The target is a cytochrome b5 heme-binding domain-containing protein from Magnoliopsida.

Target sequence: MDFTADQLLQYNGTNPSNPIYVALKGRVFDVTTGKSFYGPGGSYAMFAGKDASRALAKMSKNDEDISSSLHGLTEKEIGVLDDWEKKFEAKYPVVGRVVS

Starting binder sequence: QKISLRELFRKAGSASFFSGEEWENGEFEEPEDVDDEWLEIILEQIRRAVRSYRDELPEETVRKLERLIEKQLRIVRARQ

Computed backbone of the complex, before any changes:
Amino acid sequence: MDFTADQLLQYNGTNPSNPIYVALKGRVFDVTTGKSFYGPGGSYAMFAGKDASRALAKMSKNDEDISSSLHGLTEKEIGVLDDWEKKFEAKYPVVGRVVS
Amino acid sequence: QKISLRELFRKAGSASFFSGEEWENGEFEEPEDVDDEWLEIILEQIRRAVRSYRDELPEETVRKLERLIEKQLRIVRARQ
């Protein structure tokens, strides 16, 4: 299934009838089983319904880093993002991809 | 050429979480604002840095760091 940024926002945990999604490296993950982190009040709630690629690469929770852009990331930051991708692949089902 | 643990942690992107002195003494104190998944990534990045810069560190320091990191990774992974 393809998700625009606006569609992805519908899965940010504010509607308890919806699953919670996070996008990472162009893929959309169902992180609902990680609700303690990604749901309202969780340590990663700012990423729910959003593309967290840049933020996770930089180990940042700042709103300005919550984006799909990999521009200017160092090799170290890309390595961090790859480590996050492996963790998501191991824990959460992929439900689609991000499209423009 | 030698680097300090502070510089090693800077290269690993972990300087805001650890000072280095506690690790030289074999001590580990978990950062308060870091969940287990975040901590696991931090520990893996430090391990990667240790392996990359092992020739710039005292051999005794490398052994202590590797032992400490492996111990903490086992603990963090078991909690998840």
């Amino acid at each position: 299934m393809d998700f625009t940024a606006d569609q992805l926002l519908q899965y940010n945990g504010t509607n308890p009838s919806n699953p919670i999604y996070v996008a990472l490296k162009g893929r959309v993950f169902d992180v609902t089983t990680g609700k303690s982190f990604y749901g309202p009040g969780g340590s990663y709630a700012m990423f729910a319904g959003k593309d967290a690629s840049r933020a996770l690469a930089k180990m940042s929770k700042n709103d300005e880093d919550i984006s799909s852009s990999l521009h200017g990331l160092t090799e170290k930051e890309i390595g961090v993002l790859d480590d996050w991708e492996k963790k998501f692949e191991a824990k959460y089902p992929v439900v689609g991809r991000v499209v423009s | 050429q030698k680097i300090s643990l502070r510089e090693l942690f800077r290269k690993a992107g972990s300087a805001s979480f650890f000072s280095g002195e506690e690790w030289e003494n074999g001590e580990f104190e978990e950062p308060e604002d870091v969940d287990d998944e975040w901590l696991e990534i931090i520990l893996e990045q430090i391990r990667r840095a240790v392996r990359s810069y092992r020739d710039e560190l005292p051999e005794e320091t490398v052994r202590k760091l590797e032992r400490l990191i492996e111990k903490q990774l086992r603990i963090v992974r078991a909690r998840q």

All structures and outcomes described here are predictions from a structural model, unverified by measurement.

## Candidate 1: A12Y and I42T

Here is the call for A12Y with I42T: predicted binding is down. In the starting binder, A12 on helix 1 only grazes target K76, while I42 on helix 3 rests against target M59. The variant cannot be placed reliably, and neither substitution can be blamed alone. The starting sequence remains the working design.

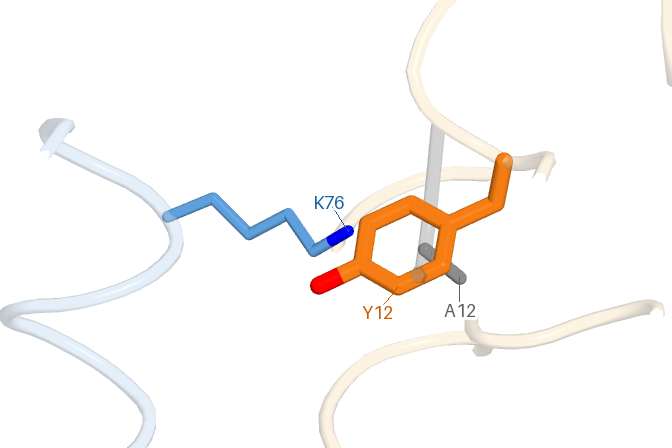
Binder A12Y beside target K76, with the old side chain in gray, the new one in orange and the target residue in blue. These views use one predicted model apiece and draw its polar contacts as dashes; the discussion ignores those that don't recur across predictions.

## Candidate 2: R10D

Compared with the working design, R10D is predicted to be equivalent. Binder R10, on helix 1, just brushes target K76, and the aspartate makes no lasting contact, which may explain why charge reversal is tolerated. Binder D35 loses its hydrogen bond to target S43 at no evident cost. R10D is not retained.

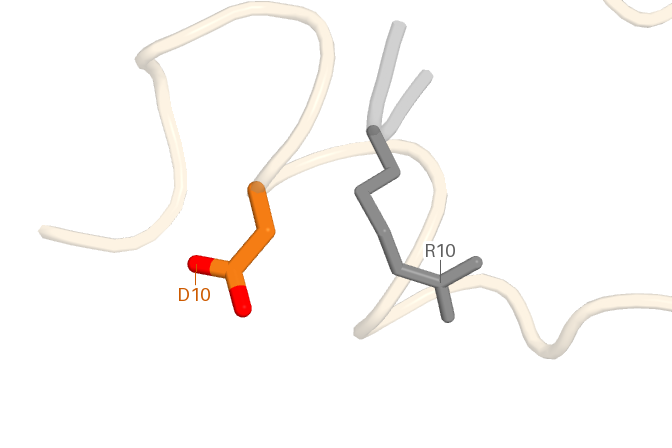
Binder R10D, with no target residue near enough to draw.

## Candidate 3: W38Y

For W38Y, modelled binding is weakened relative to the working design. Binder W38, on helix 3, lies among target Y44, F47, M59, K61 and W84. Tyrosine yields no dependable complex, so its contacts are unknown, but a smaller, hydroxyl-bearing ring probably fills this largely hydrophobic site less well. Tryptophan stays.

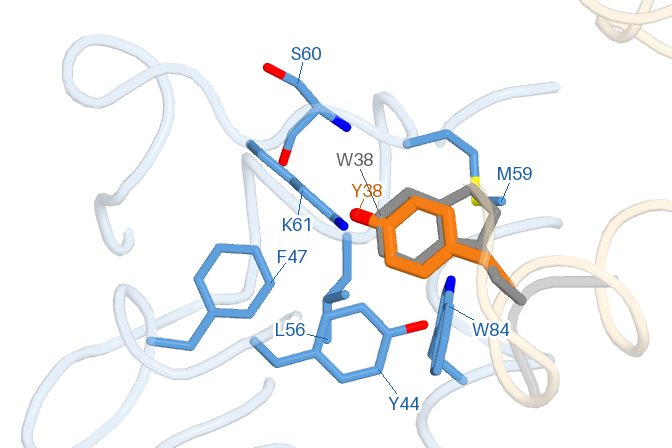
Binder W38Y among target Y44, F47, M59, K61 and W84.

## Candidate 4: D35M

Against the target, the D35M form is expected to perform on a par with the working design. Binder loop residue D35 hydrogen-bonds to target S43 and leans on Y44. Methionine instead touches target F37, Y38 and Y44, with a backbone hydrogen bond to Y44. Elsewhere, binder F17 meets target M59 and binder W38 leaves target K61. Gains and losses may cancel, and D35M is not adopted.

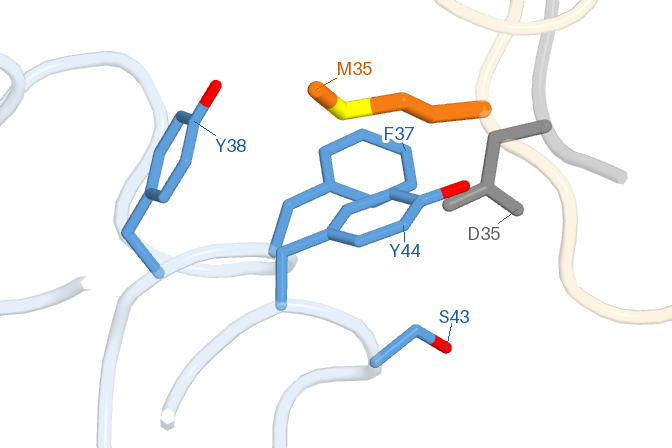
Binder D35M with target F37, Y38, S43 and Y44.

## Candidate 5: I41T

The call for I41T is that predicted binding falls. Binder I41, on helix 3, sits against target M59, D83, W84 and K87. The variant's placement is uncertain, but a smaller, polar side chain plausibly suits the methionine and tryptophan surfaces poorly. Isoleucine is kept.

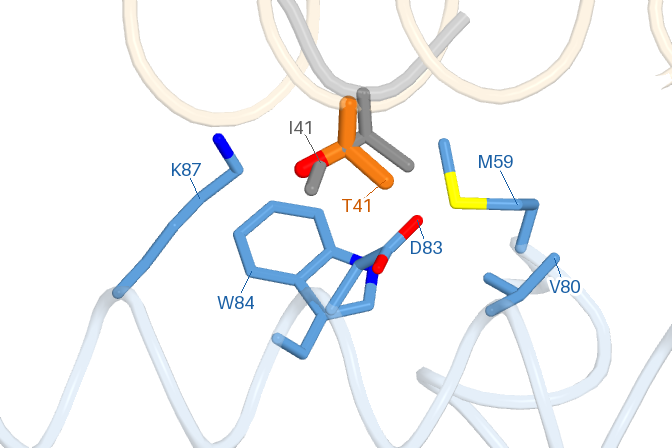
Binder I41T with target M59, V80, D83, W84 and K87.

## Candidate 6: I41A and Q45F

Set against the working design, I41A with Q45F is computed to be worse. Alanine removes most of the binder side chain that meets target M59 and W84. Binder Q45, one turn along, touches target V80 and forms a hydrogen bond to D83 that a phenylalanine side chain cannot make. Either change could matter, and no reliable complex emerges. Both are dropped.

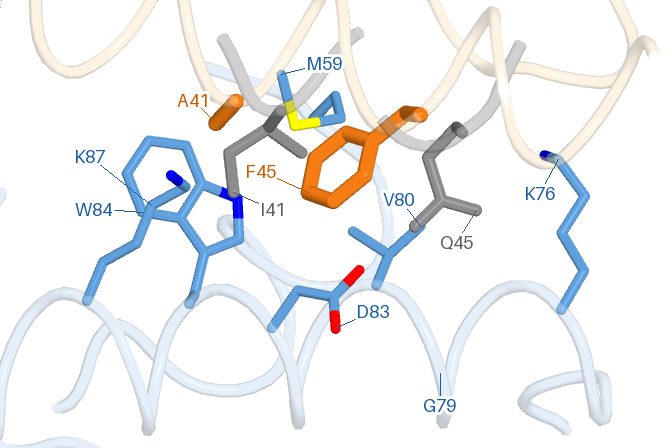
Binder I41A and Q45F with target M59, V80, D83, W84 and K87.

## Candidate 7: E44R and Q45S

For E44R with Q45S, predicted binding is essentially unchanged. Binder E44, on helix 3, holds a negative charge near target D83. Arginine turns this into a salt bridge but approaches the positive target K86. At binder position 45, serine loses the hydrogen bond to target D83 and scarcely reaches V80. These effects may offset one another, and neither substitution is carried forward.

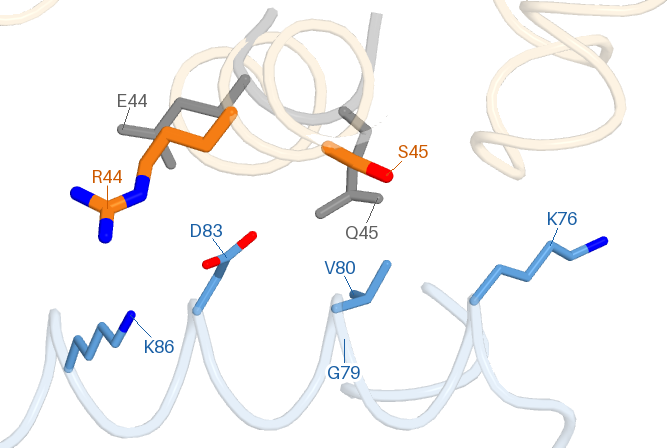
Binder E44R and Q45S with target K76, G79, V80, D83 and K86.

## Candidate 8: I41Y

Against the target, the I41Y form is predicted to perform worse than the working design. The model finds no convincing arrangement. The space that binder I41 occupies beside target M59, D83, W84 and K87 may not accept a bulky ring with a polar tip. I41 remains.

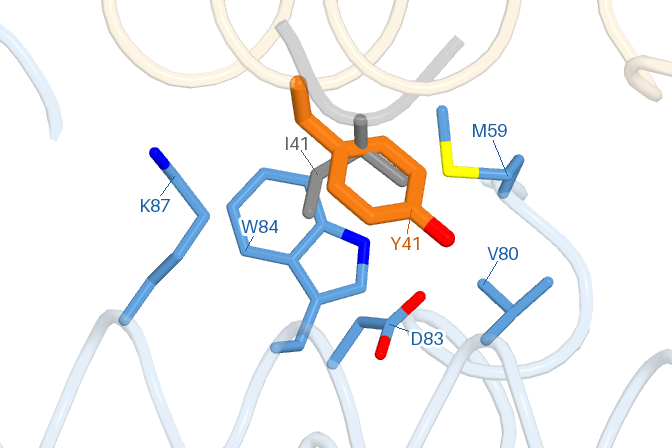
Binder I41Y with target M59, V80, D83, W84 and K87.

## Candidate 9: I41V

Here is the call for I41V: modelled binding is about flat. Valine keeps the contacts with target M59, W84 and K87 but no longer reaches D83, and binder D35 loses its hydrogen bond to target S43. Valine resembles threonine in shape, so their different outcomes suggest that nonpolar character matters here. The working design keeps isoleucine.

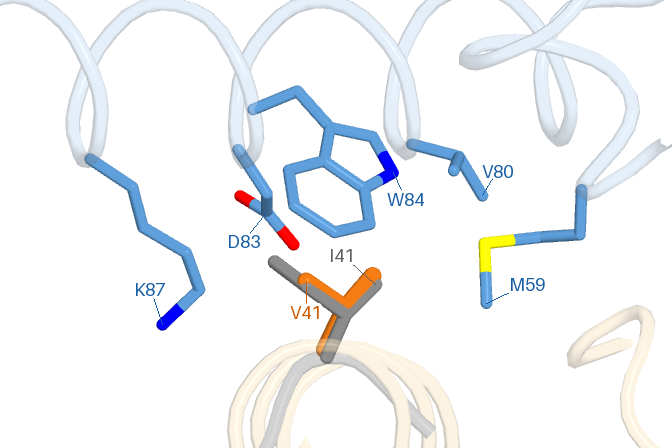
Binder I41V with target M59, V80, D83, W84 and K87.

## Candidate 10: E37D and E44L

Compared with the working design, E37D with E44L is predicted to be far better. Binder E37, on helix 3, touches target W84 and forms a salt bridge with K91. The shorter aspartate keeps both and adds packing and a salt bridge with target K87. Binder L44 lies against target D83, where glutamate had placed a like charge.

Elsewhere, binder R48 gains contact with target G79 and binder Q80 hydrogen-bonds to target K87, while binder D35 and I42 lose their respective links to target S43 and M59. Better charge matching is a likely explanation, although the credit cannot be divided between the substitutions. Both enter the working design.

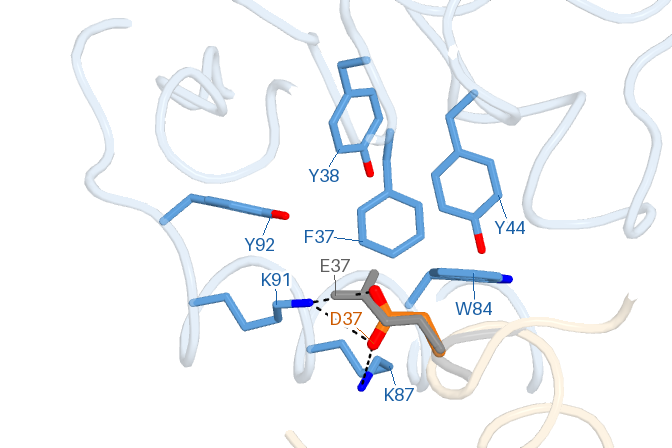
Binder E37D with target F37, Y44, W84, K87 and K91.

## Candidate 11: Q45M

For Q45M, computed binding is improved relative to the working design. In this background, binder Q45 contacts only target V80. Methionine keeps that contact and also reaches target M59, so a flexible, nonpolar chain appears to suit these hydrophobic neighbors better than an amide. Q45M is carried forward.

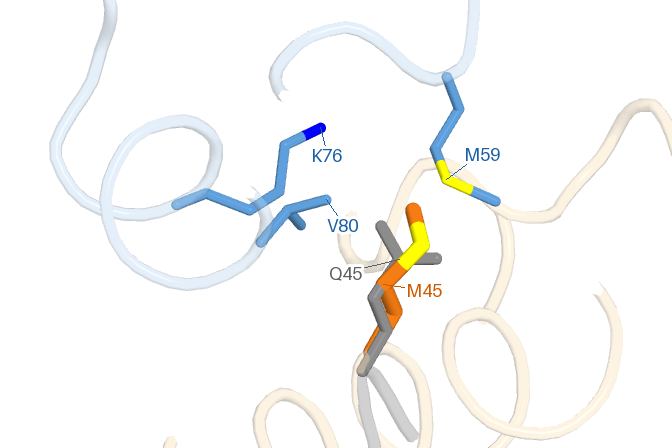
Binder Q45M with target M59, K76 and V80.

## Candidate 12: E40K

Against the target, the E40K form is expected to perform far worse than the working design. Binder E40, on helix 3, forms a salt bridge with target K87. Lysine would presumably turn that attraction into repulsion, though no trustworthy structure is available to show it. Glutamate stays.

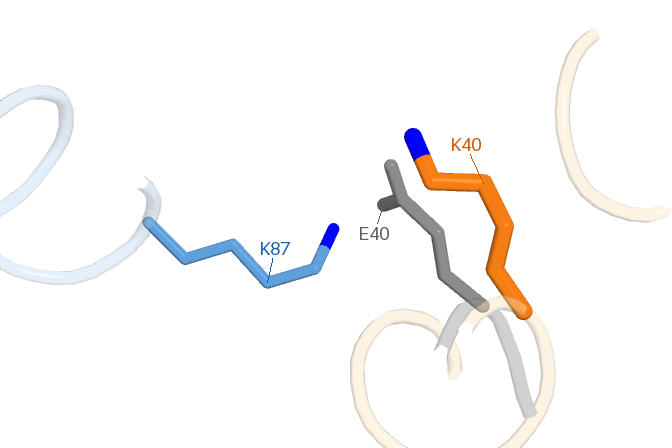
Binder E40K beside target K87.

## Candidate 13: D35F

The call for D35F is that predicted binding is sharply down. Binder D35 now touches target F37 and hydrogen-bonds to Y44. Phenylalanine contacts target F37, S43 and Y44 without that bond. Binder I41 also parts from target K87, while binder I42 regains target M59. Methionine, tolerated here in an earlier background, has a backbone hydrogen bond to target Y44, so the missing bond or the rigid ring may be responsible. D35F is discarded.

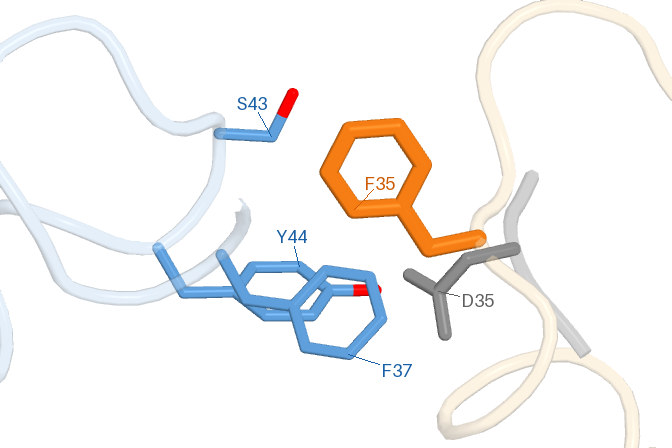
Binder D35F with target F37, S43 and Y44.

## Candidate 14: I41V and R48K

Set against the working design, I41V with R48K is modelled as far worse. Valine again loses target D83. At position 48 on binder helix 3, lysine preserves arginine's salt bridge with target D83 but not its packing against G79. The neutral result for I41V alone casts suspicion on R48K, but that result comes from a different background. Neither is retained.

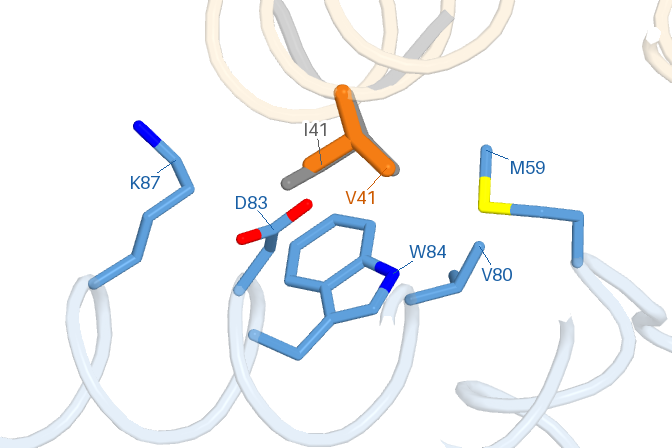
Binder I41V with target M59, V80, D83, W84 and K87.

## Candidate 15: E40L

For E40L, predicted binding is greatly weakened relative to the working design. Leucine touches target K87 but cannot form the salt bridge, and binder I41 loses contact with the same lysine. New contacts, including a hydrogen bond from binder W38 to target Y44, do not compensate. Together with E40K, this suggests that the negative charge itself matters. E40 is kept.

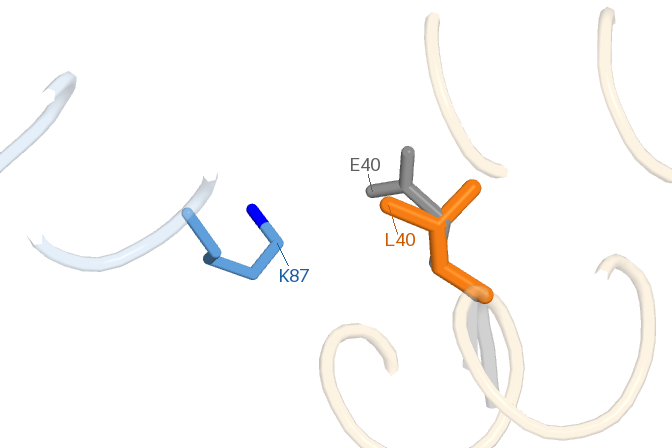
Binder E40L beside target K87.

## Candidate 16: F17Y

Against the target, the F17Y form is predicted to perform better than the working design. Neither side chain at this binder loop position makes a persistent target contact, so the contacts do not explain the gain. F17Y joins the working design.

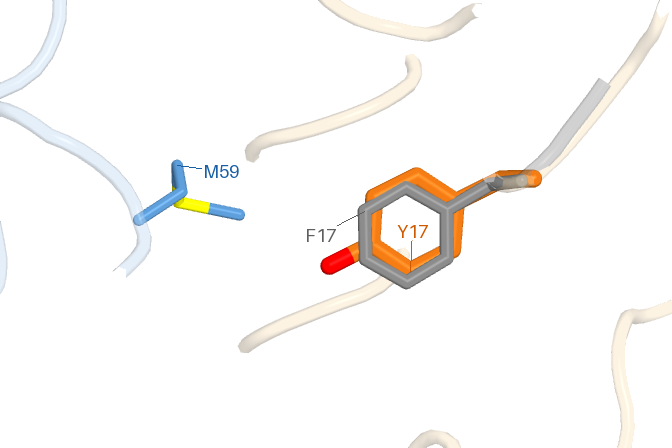
Binder F17Y with target M59.

## Candidate 17: I41F and M45N

Here is the call for I41F with M45N: computed binding is far lower. Phenylalanine keeps isoleucine's target neighbors, whereas asparagine only skims target M59 and V80, where methionine packs, and grazes K76. Binder L44 loses target D83, and binder R48 leaves target G79 and D83 for the like-charged K76. Added bulk at position 41, lost hydrophobic contact at 45, or both may be responsible. Neither substitution is adopted.

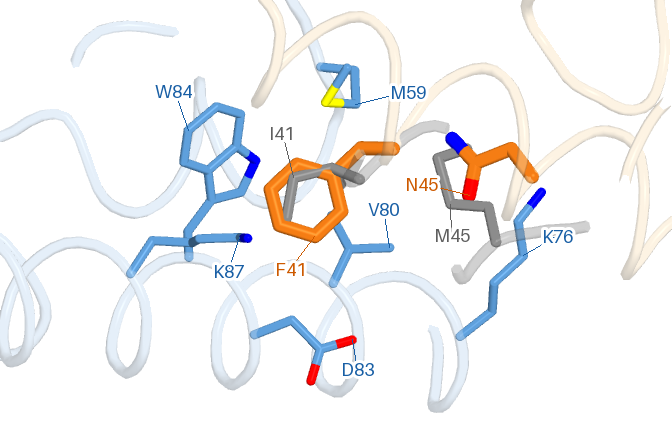
Binder I41F and M45N with target M59, K76, V80, D83, W84 and K87.

## Final design and interface preferences

The best design carries F17Y, E37D, E44L and Q45M. It is predicted to bind far better than the starting binder, with a confidently modelled interface.

Final binder sequence: QKISLRELFRKAGSASYFSGEEWENGEFEEPEDVDDDWLEIILLMIRRAVRSYRDELPEETVRKLERLIEKQLRIVRARQ

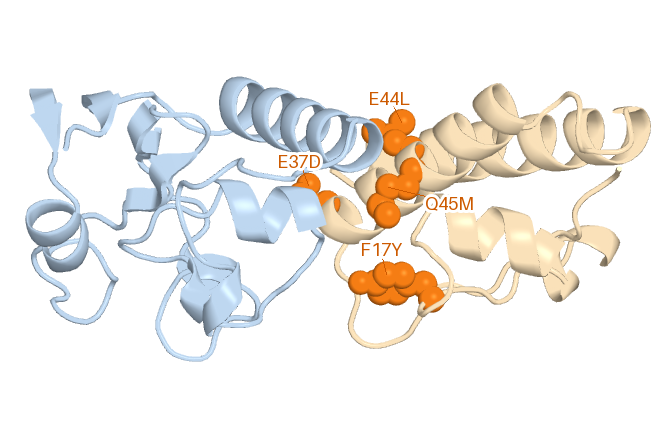
The whole final complex, with the target in pale blue, the binder in pale orange and side chains that differ from the start as orange spheres.

The predictions favor an interface carried by binder helix 3, with a hydrophobic center facing target M59, V80 and W84. This calls for tryptophan at binder position 38, a branched aliphatic residue such as isoleucine at 41, and methionine at 45. Around that center, they favor acidic binder residues D37 and E40 facing target K87, with D37 also reaching target K91. Beside target D83, the preferred binder combination is uncharged L44 and salt-bridging R48. In the binder loops, D35 and Q80 hydrogen-bond to target Y44 and K87, respectively, and tyrosine is preferred at 17 for reasons that remain unclear.

The predictions argue against removing or reversing the charge at binder position 40, placing polar or aromatic residues at 41, shrinking W38 to tyrosine and introducing phenylalanine at 35. Less certainly, because they are changed only in pairs, glutamate at 44, asparagine at 45 and lysine at 48 are also best avoided.